# Changing a minibinder against a 5'-deoxynucleotidase

The target is a 5'-deoxynucleotidase from Thermoprotei: MNVREIIDTVASLKNLPRTGWVLRGVSQAEAENVAEHSFESASLALVIATKLKEKGVEVNVYKAVTIALIHDWAESLVGDIPLWTTIRLRDKKNMVEEEAFEHFAFAKKLFEEYSEAKTLEGLIARISDVLATYLQACRYIKIGYSDVEEIKTSTYNKIIELTERNQLLKNIIDEFLK

The starting binder is: NEESRSSDEAIDKIIAFAEETIEEIEEAMEETGDEKLREAFEEVLDQTRQRLRYIRRLRRRSRRRRRR

Predicted complex (target, then binder):
């Protein structure tokens, strides 16, 4: 794809409501889209990485932000596939997301860091993605979307899992968990 | 070239996956007795079909560039 086609493809995420919300009864008017989720994920990555750097941790802040920004770009081609369908299609979904990043070759290694979550920057981006979802679930619950409670619980548990081996990161993230 | 053909093969795999996803969503809609959940599946189905139409357009553009 040329640069115009890349941006037009990615920009279509502004019109892709997240299926996790839709399937739990969030109205089309209020359902967060993938671009809005990616903006909050990148914003969280910036805040978290900056706080770690202030504590003396060596971290590439811009890399963490970039990984978070691009982590869902595959959905501009594949769509946002419901989690319940992935049991039968899990290997196919992973393969298709990798194939989608052939169209964004300059970001492919960054997506791999997000997926593996083994570098500090990849881990920050993965946590930021899950935390963005957790915070949005909290907001939906406060305005009456009680059926999203399962998403709040599952994202909370995932955050605990992702932070269990990094105490400084856990201390920063605990500020968001109440 | 090799990169263009690999990209076209990637588009074909994405199309096949979207078609399979549509079938699974349609099956889920038939199996549920919950009217609200059925309506939500229909919204997800519409989104998936929209992406499929977009990807098919990308495939046609890529094929035209190779023929020229």
């Amino acid at each position: 794809m040329n640069v115009r086609e890349i941006i037009d493809t990615v920009a279509s995420l502004k019109n892709l409501p997240r299926t996790g919300w839709v399937l739990r009864g969030v109205s089309q008017a209020e359902a967060e889209n993938v671009a809005e989720h990616s903006f909050e994920s990148a914003s969280l990555a910036l805040v978290i990485a900056t706080k770690l750097k202030e504590k003396g941790v060596e971290v590439n802040v811009y890399k963490a932000v970039t990984i978070a920004l691009i982590h869902d770009w595959a959905e501009s081609l594949v769509g946002d596939i419901p989690l319940w369908t992935t049991i039968r299609l899990r290997d196919k979904k992973n393969m298709v997301e990798e194939e989608a990043f052939e169209h964004f070759a300059f970001a492919k290694k960054l997506f791999e860091e997000y997926s593996e979550a083994k570098t500090l920057e990849g881990l920050i981006a993965r946590i930021s993605d899950v935390l963005a979802t957790y915070l949005q679930a909290c907001r939906y619950i406060k305005i009456g979307y009680s059926d999203v409670e399962e998403i709040k619980t599952s994202t909370y548990n995932k955050i605990i899992e992702l932070t269990e081996r990094n105490q400084l990161l856990k201390n920063i993230i605990d500020e968001f968990l109440k | 070239n090799e990169e263009s053909r690999s990209s076209d093969e990637a588009i074909d795999k994405i199309i096949a996956f979207a078609e399979e996803t549509i079938e699974e969503i349609e099956e889920a809609m038939e199996e549920t007795g919950d009217e609200k959940l059925r309506e939500a599946f229909e919204e997800v189905l519409d989104q998936t079909r929209q992406r499929l139409r977009y990807i098919r357009r990308l495939r046609r553009r890529s094929r035209r560039r190779r023929r020229r």

All structures, and all judgments of whether a change helps binding, are computed rather than measured.

## 1. F17I, E27F and F41V

In the starting design, our current lead, Phe17 lies against the target's Val78, Ile81, Leu89, Lys92, Lys93 and Val96. Binder Phe41 touches target Leu23, while Glu27 has no steady partner.

Predicted affinity decreases sharply, and the model cannot place the binder reliably. Shrinking both aromatic side chains may leave hydrophobic surface uncovered.

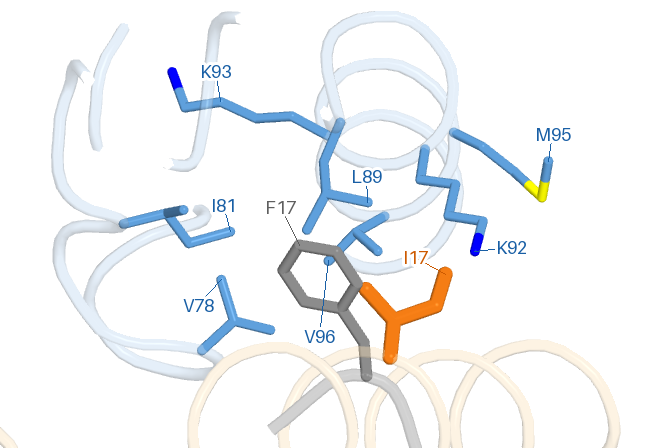
F17I near target Val78, Ile81, Leu89 and Val96, with the old side chain gray, the new one orange and target residues blue. Each close-up shows one of several predicted models, with close polar atoms joined by dashes; the text counts only contacts that most of the models share.

## 2. I14T, F17M and R51V

Binder Ile14 sits against target Leu77, Val78, Val96 and Ala100, beside Phe17's patch. Binder Arg51 hydrogen-bonds to target Ser12 and the Ser76 backbone.

This candidate is far less likely to bind, by the model, and its placement is uncertain. Threonine brings a hydroxyl into greasy surroundings, methionine lacks the ring, and valine cannot replace arginine's hydrogen bonds. Any of these could be responsible.

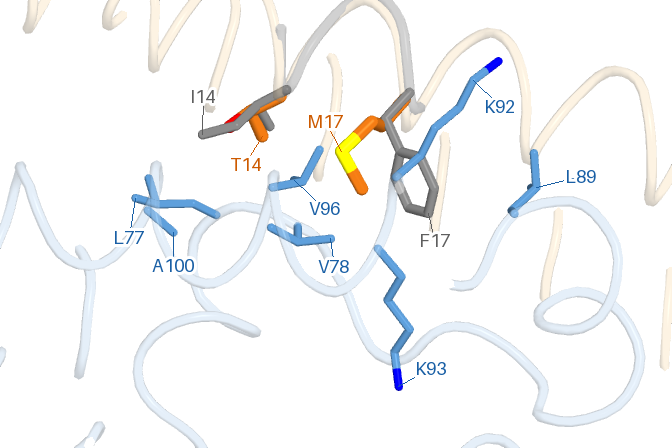
F17M and I14T, overlaid on the earlier design's pose, near target Leu77, Val78, Leu89 and Val96.

## 3. A40Y and R51L

Binder Ala40 touches target Val22 and Leu23, while Arg51 bonds to the target's serines.

The pair is predicted to destabilize the complex greatly, leaving no dependable binding geometry. Losing arginine's hydrogen bonds is again a plausible cause, though tyrosine could also crowd its neighbors.

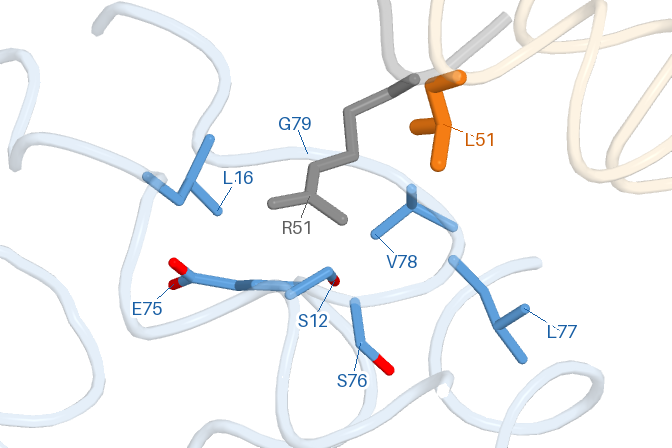
R51L near target Ser12, Ser76 and Leu77.

## 4. S7L and E43Q

Binder Ser7 hydrogen-bonds to target His103, and Glu43 rests against target Val22 and Gln28.

The changes are predicted to be harmless, but are not kept. Leu7 trades the hydrogen bond for packing against target Glu102 and His103, while Gln43 retains only Val22. Gains and losses may cancel.

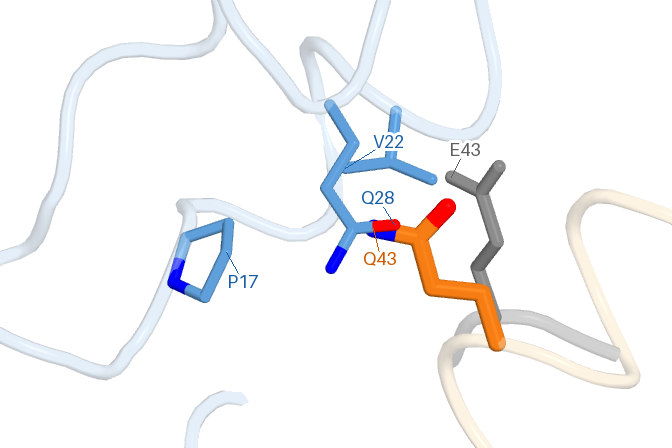
E43Q near target Pro17, Val22 and Gln28.

## 5. I11N, A40M and Y54S

Binder Ile11 touches target His103, Ala40 meets Val22 and Leu23, and Tyr54 hydrogen-bonds to target Thr9.

Predicted affinity is about unchanged, so the current lead stays. Asn11 hydrogen-bonds to His103, Met40 extends to target Gly25, and Ser54 loses its partner. Tyr54 therefore seems dispensable, at least in this combination.

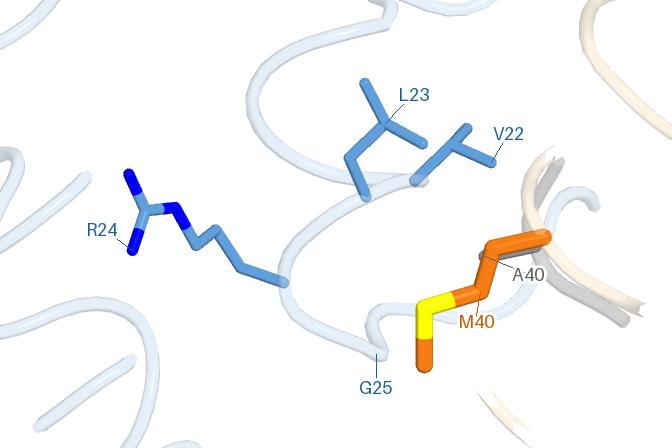
A40M near target Val22, Leu23 and Gly25.

## 6. I14F and A28I

Binder Ile14 occupies the hydrophobic patch around target Leu77 and Val96, whereas Ala28 makes no lasting contact.

The candidate is predicted to destabilize the complex severely. Yet Phe14 adds target Glu99 and His103 to its neighbors, and Ile28 reaches target Thr85. The contacts do not explain the decline, though the ring may fit poorly.

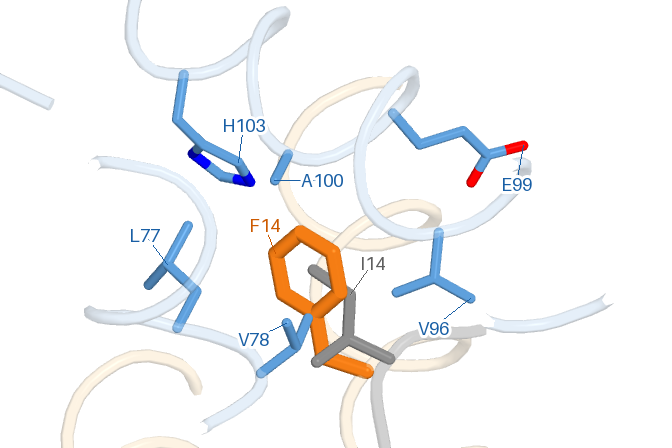
I14F near target Leu77, Val78, Val96 and His103.

## 7. A10N, F17I and I55F

Binder Ala10 touches target Glu99, Phe17 covers the patch around Ile81 and Val96, and Ile55 meets target Leu77.

Predicted affinity falls steeply, with no trustworthy arrangement of the complex. F17I also appeared in candidate 1, suggesting that a branched side chain substitutes poorly for the ring, although neither candidate isolates it.

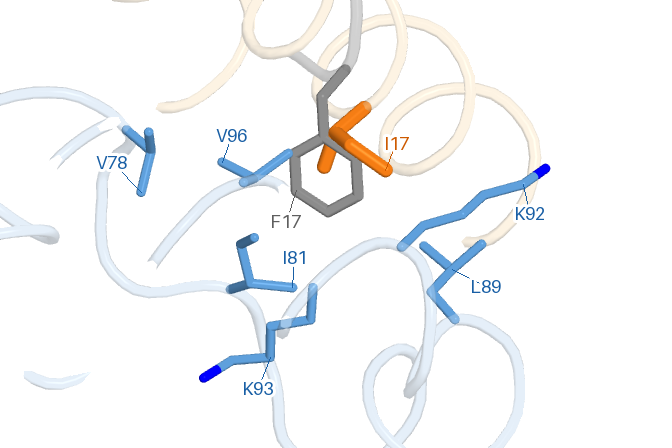
F17I near target Ile81, Leu89, Lys92 and Val96.

## 8. I14V and Y54D

Binder Ile14 contacts the target's Leu77 patch, and Tyr54 lies against target Thr9.

These changes are predicted to be very harmful, and the model finds no convincing fit. Since serine was tolerated at 54, losing tyrosine alone seems an unlikely explanation. Valine may underfill its site, or aspartate's charge may be unwelcome near the target's acidic Glu5 and Asp8.

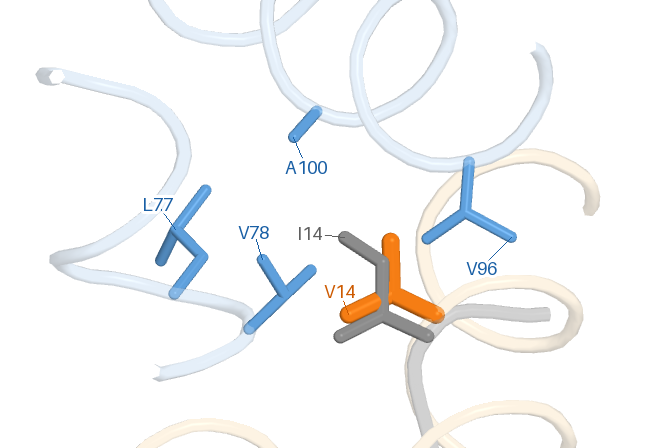
I14V near target Leu77, Val78, Val96 and Ala100.

## 9. S7Q, T21V and Q47V

Binder Ser7 bonds to target His103, Thr21 touches target Ile81, and Gln47 lies against target Leu16 and Pro17.

The combination is predicted to stabilize the complex and becomes the current lead. Gln7 hydrogen-bonds to the backbones of target Met1 and Glu102, while its own backbone bonds to His103. Val21 keeps Ile81 and Val47 keeps Pro17. Glutamine's longer reach and the valines' better match to nonpolar partners may both contribute.

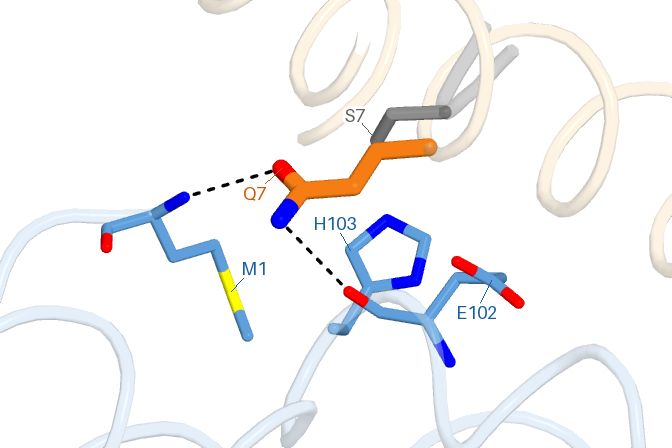
S7Q near target Met1, Glu102 and His103.

## 10. A18V and E43F

Binder Ala18 has no regular partner, and Glu43 touches target Val22 and Gln28.

Predicted affinity increases, and both changes join the current lead. Val18 reaches target Val78, while Phe43 adds target Pro17 to its predecessor's contacts. Both probably bury more hydrophobic surface, but their separate contributions are unknown.

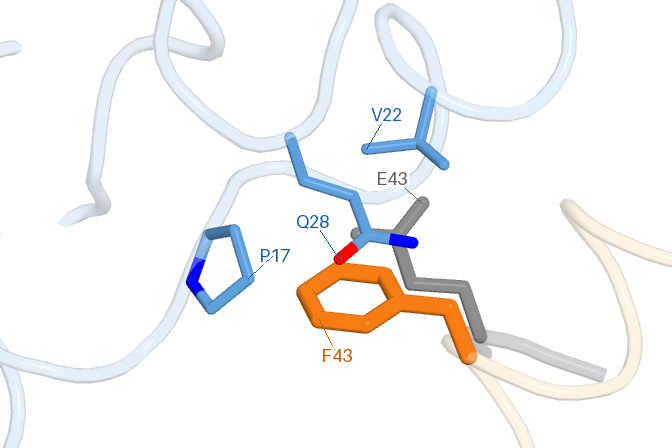
E43F near target Pro17, Val22 and Gln28.

## 11. A10R and K36R

Binder Ala10 now sits against target Glu99 and Glu102, while Lys36 has no steady contact.

The candidate is less likely to bind, by the model. Arg10 forms a salt bridge with Glu99 and Arg36 remains unengaged, but binder Gln7 loses its bonds to Met1 and Glu102. The bulky Arg10 may displace it.

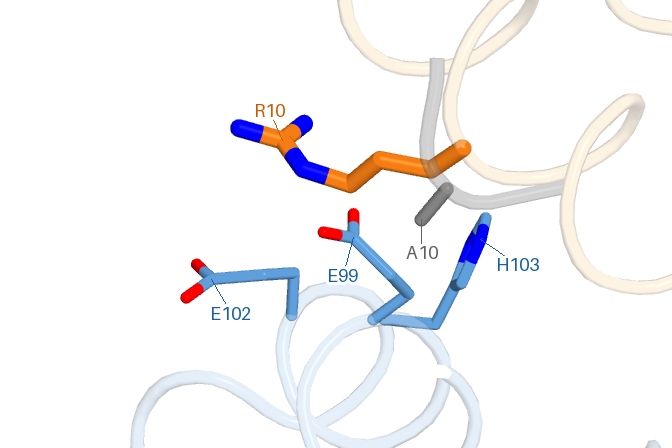
A10R near target Glu99, Glu102 and His103.

## 12. A10N, F17A and E24D

Binder Ala10 adjoins the target's glutamates, Phe17 spans its broad patch, and Glu24 touches target Trp84 and forms a salt bridge with Arg88.

A large decrease in affinity is predicted. Ala17 retains only Val96, Asn10 loses Glu99, and Asp24 keeps the salt bridge but loses Trp84. The space vacated by the ring is the likeliest main cause.

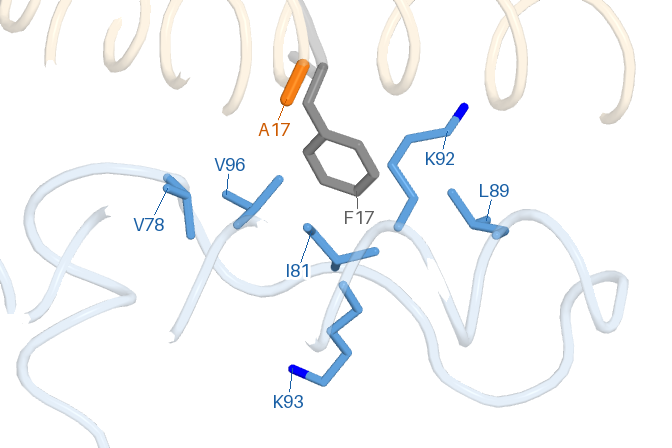
F17A near target Val78, Ile81, Leu89 and Val96.

## 13. A10R and E23A

Binder Ala10 touches target Glu99 and Glu102, and Glu23 has no consistent partner.

The pair is predicted to be harmful. Ala23 stays unengaged, and Arg10 meets both glutamates without a salt bridge. Binder Gln7 loses the same bonds as in candidate 11, strengthening the suspicion that arginine disturbs it.

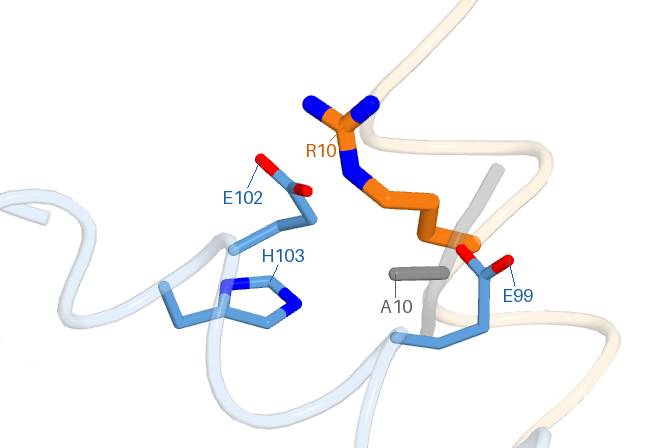
A10R beside target Glu99, Glu102 and His103.

## 14. I14L, F17Y and E20Q

Binder Ile14 and Phe17 cover their adjoining hydrophobic patches, while Glu20 forms a salt bridge with target Lys92.

Predicted affinity holds roughly steady, and the current lead is retained. Leu14 keeps isoleucine's partners and adds Glu99. Tyr17 loses Val78 and Lys93 but keeps the rest, and Gln20 hydrogen-bonds to Lys92. Preserving size at 14 and a ring at 17 probably explains the tolerance.

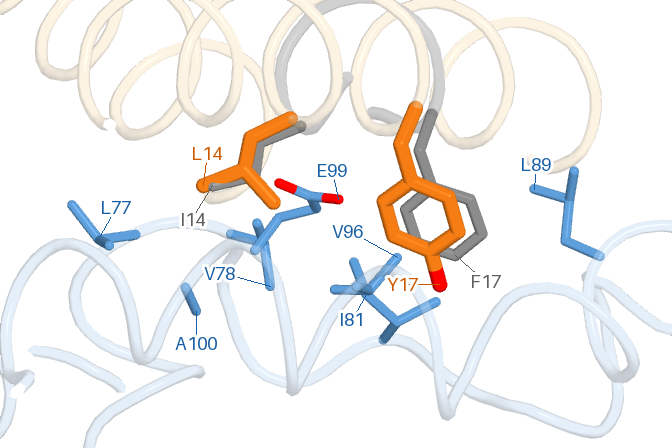
F17Y and I14L near target Leu77, Val78, Ile81, Leu89 and Val96.

## 15. A10R and E24D

Binder Ala10 lies beside target Glu99 and Glu102, and Glu24 engages target Trp84 and Arg88.

The changes are predicted to destabilize the complex. Asp24 keeps the salt bridge and hydrogen-bonds to target Trp84 and Thr85. Binder Gln7, however, again loses its bonds to Met1 and Glu102, pointing to Arg10 as the likely cause.

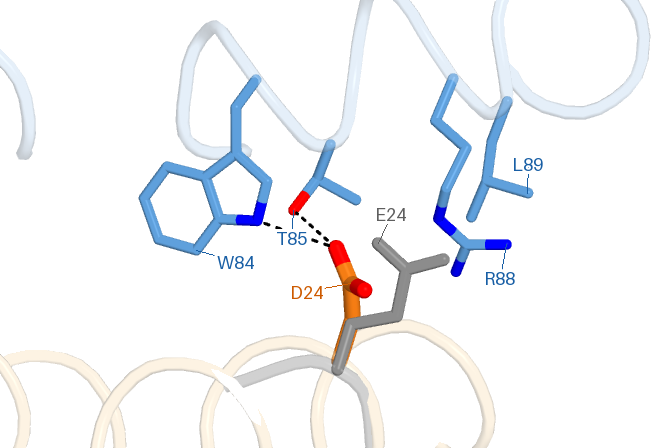
E24D near target Trp84, Thr85 and Arg88.

## 16. I14F and F41Y

Binder Ile14 rests in the target's Leu77 patch, and Phe41 touches target Leu23 and Trp84.

Predicted affinity decreases. Tyr41 keeps both partners and Phe14 again reaches Glu99 and His103, but binder Phe17 loses Val78 and Ala10 loses Glu102. Together with candidate 6, this suggests that a ring at 14 is too bulky.

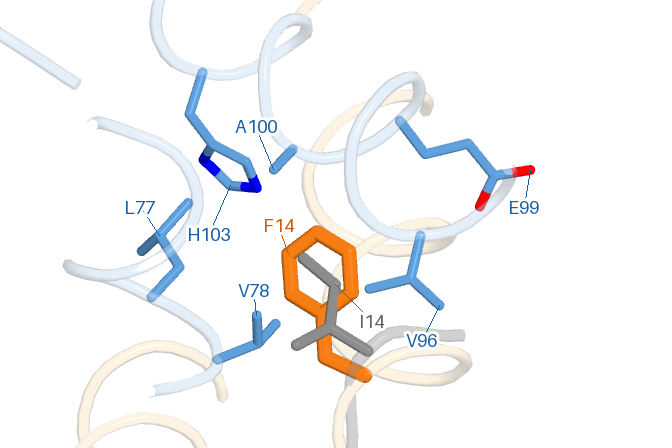
I14F beside target Leu77, Val78, Val96 and His103.

## What the predictions favor

The best design is candidate 10, carrying S7Q, A18V, T21V, E43F and Q47V. Its interface is modelled with confidence, and it is predicted to bind far better than the starting design.

Its sequence is: NEESRSQDEAIDKIIAFVEEVIEEIEEAMEETGDEKLREAFEFVLDVTRQRLRYIRRLRRRSRRRRRR

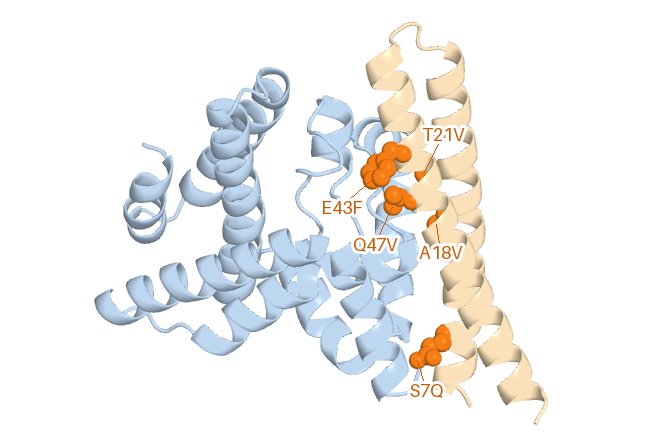
The final complex, with the target pale blue, the binder pale orange and changed side chains as orange spheres.

Because the changes came in groups, preferences at single positions are inferences. On the binder's first helix, the predictions favor isoleucine or leucine at 14, against target Leu77, Val78, Val96 and Ala100. They favor an aromatic ring at 17, against Ile81, Leu89 and Lys92, with valines at 18 and 21 extending the hydrophobic surface. Glutamine at 7 reaches the target's backbone, seemingly helped by a small alanine at 10. An acidic residue at 24 pairs with target Arg88.

On the second helix, they favor phenylalanine at 43 and valine at 47 around target Pro17, an aromatic residue at 41 against Leu23, and arginine at 51 to bond with Ser12 and Ser76.

They argue against smaller or aromatic residues at 14, removing the ring at 17, arginine at 10, and nonpolar replacements at 51. An added contact appears to be worth little when it disturbs those already in place.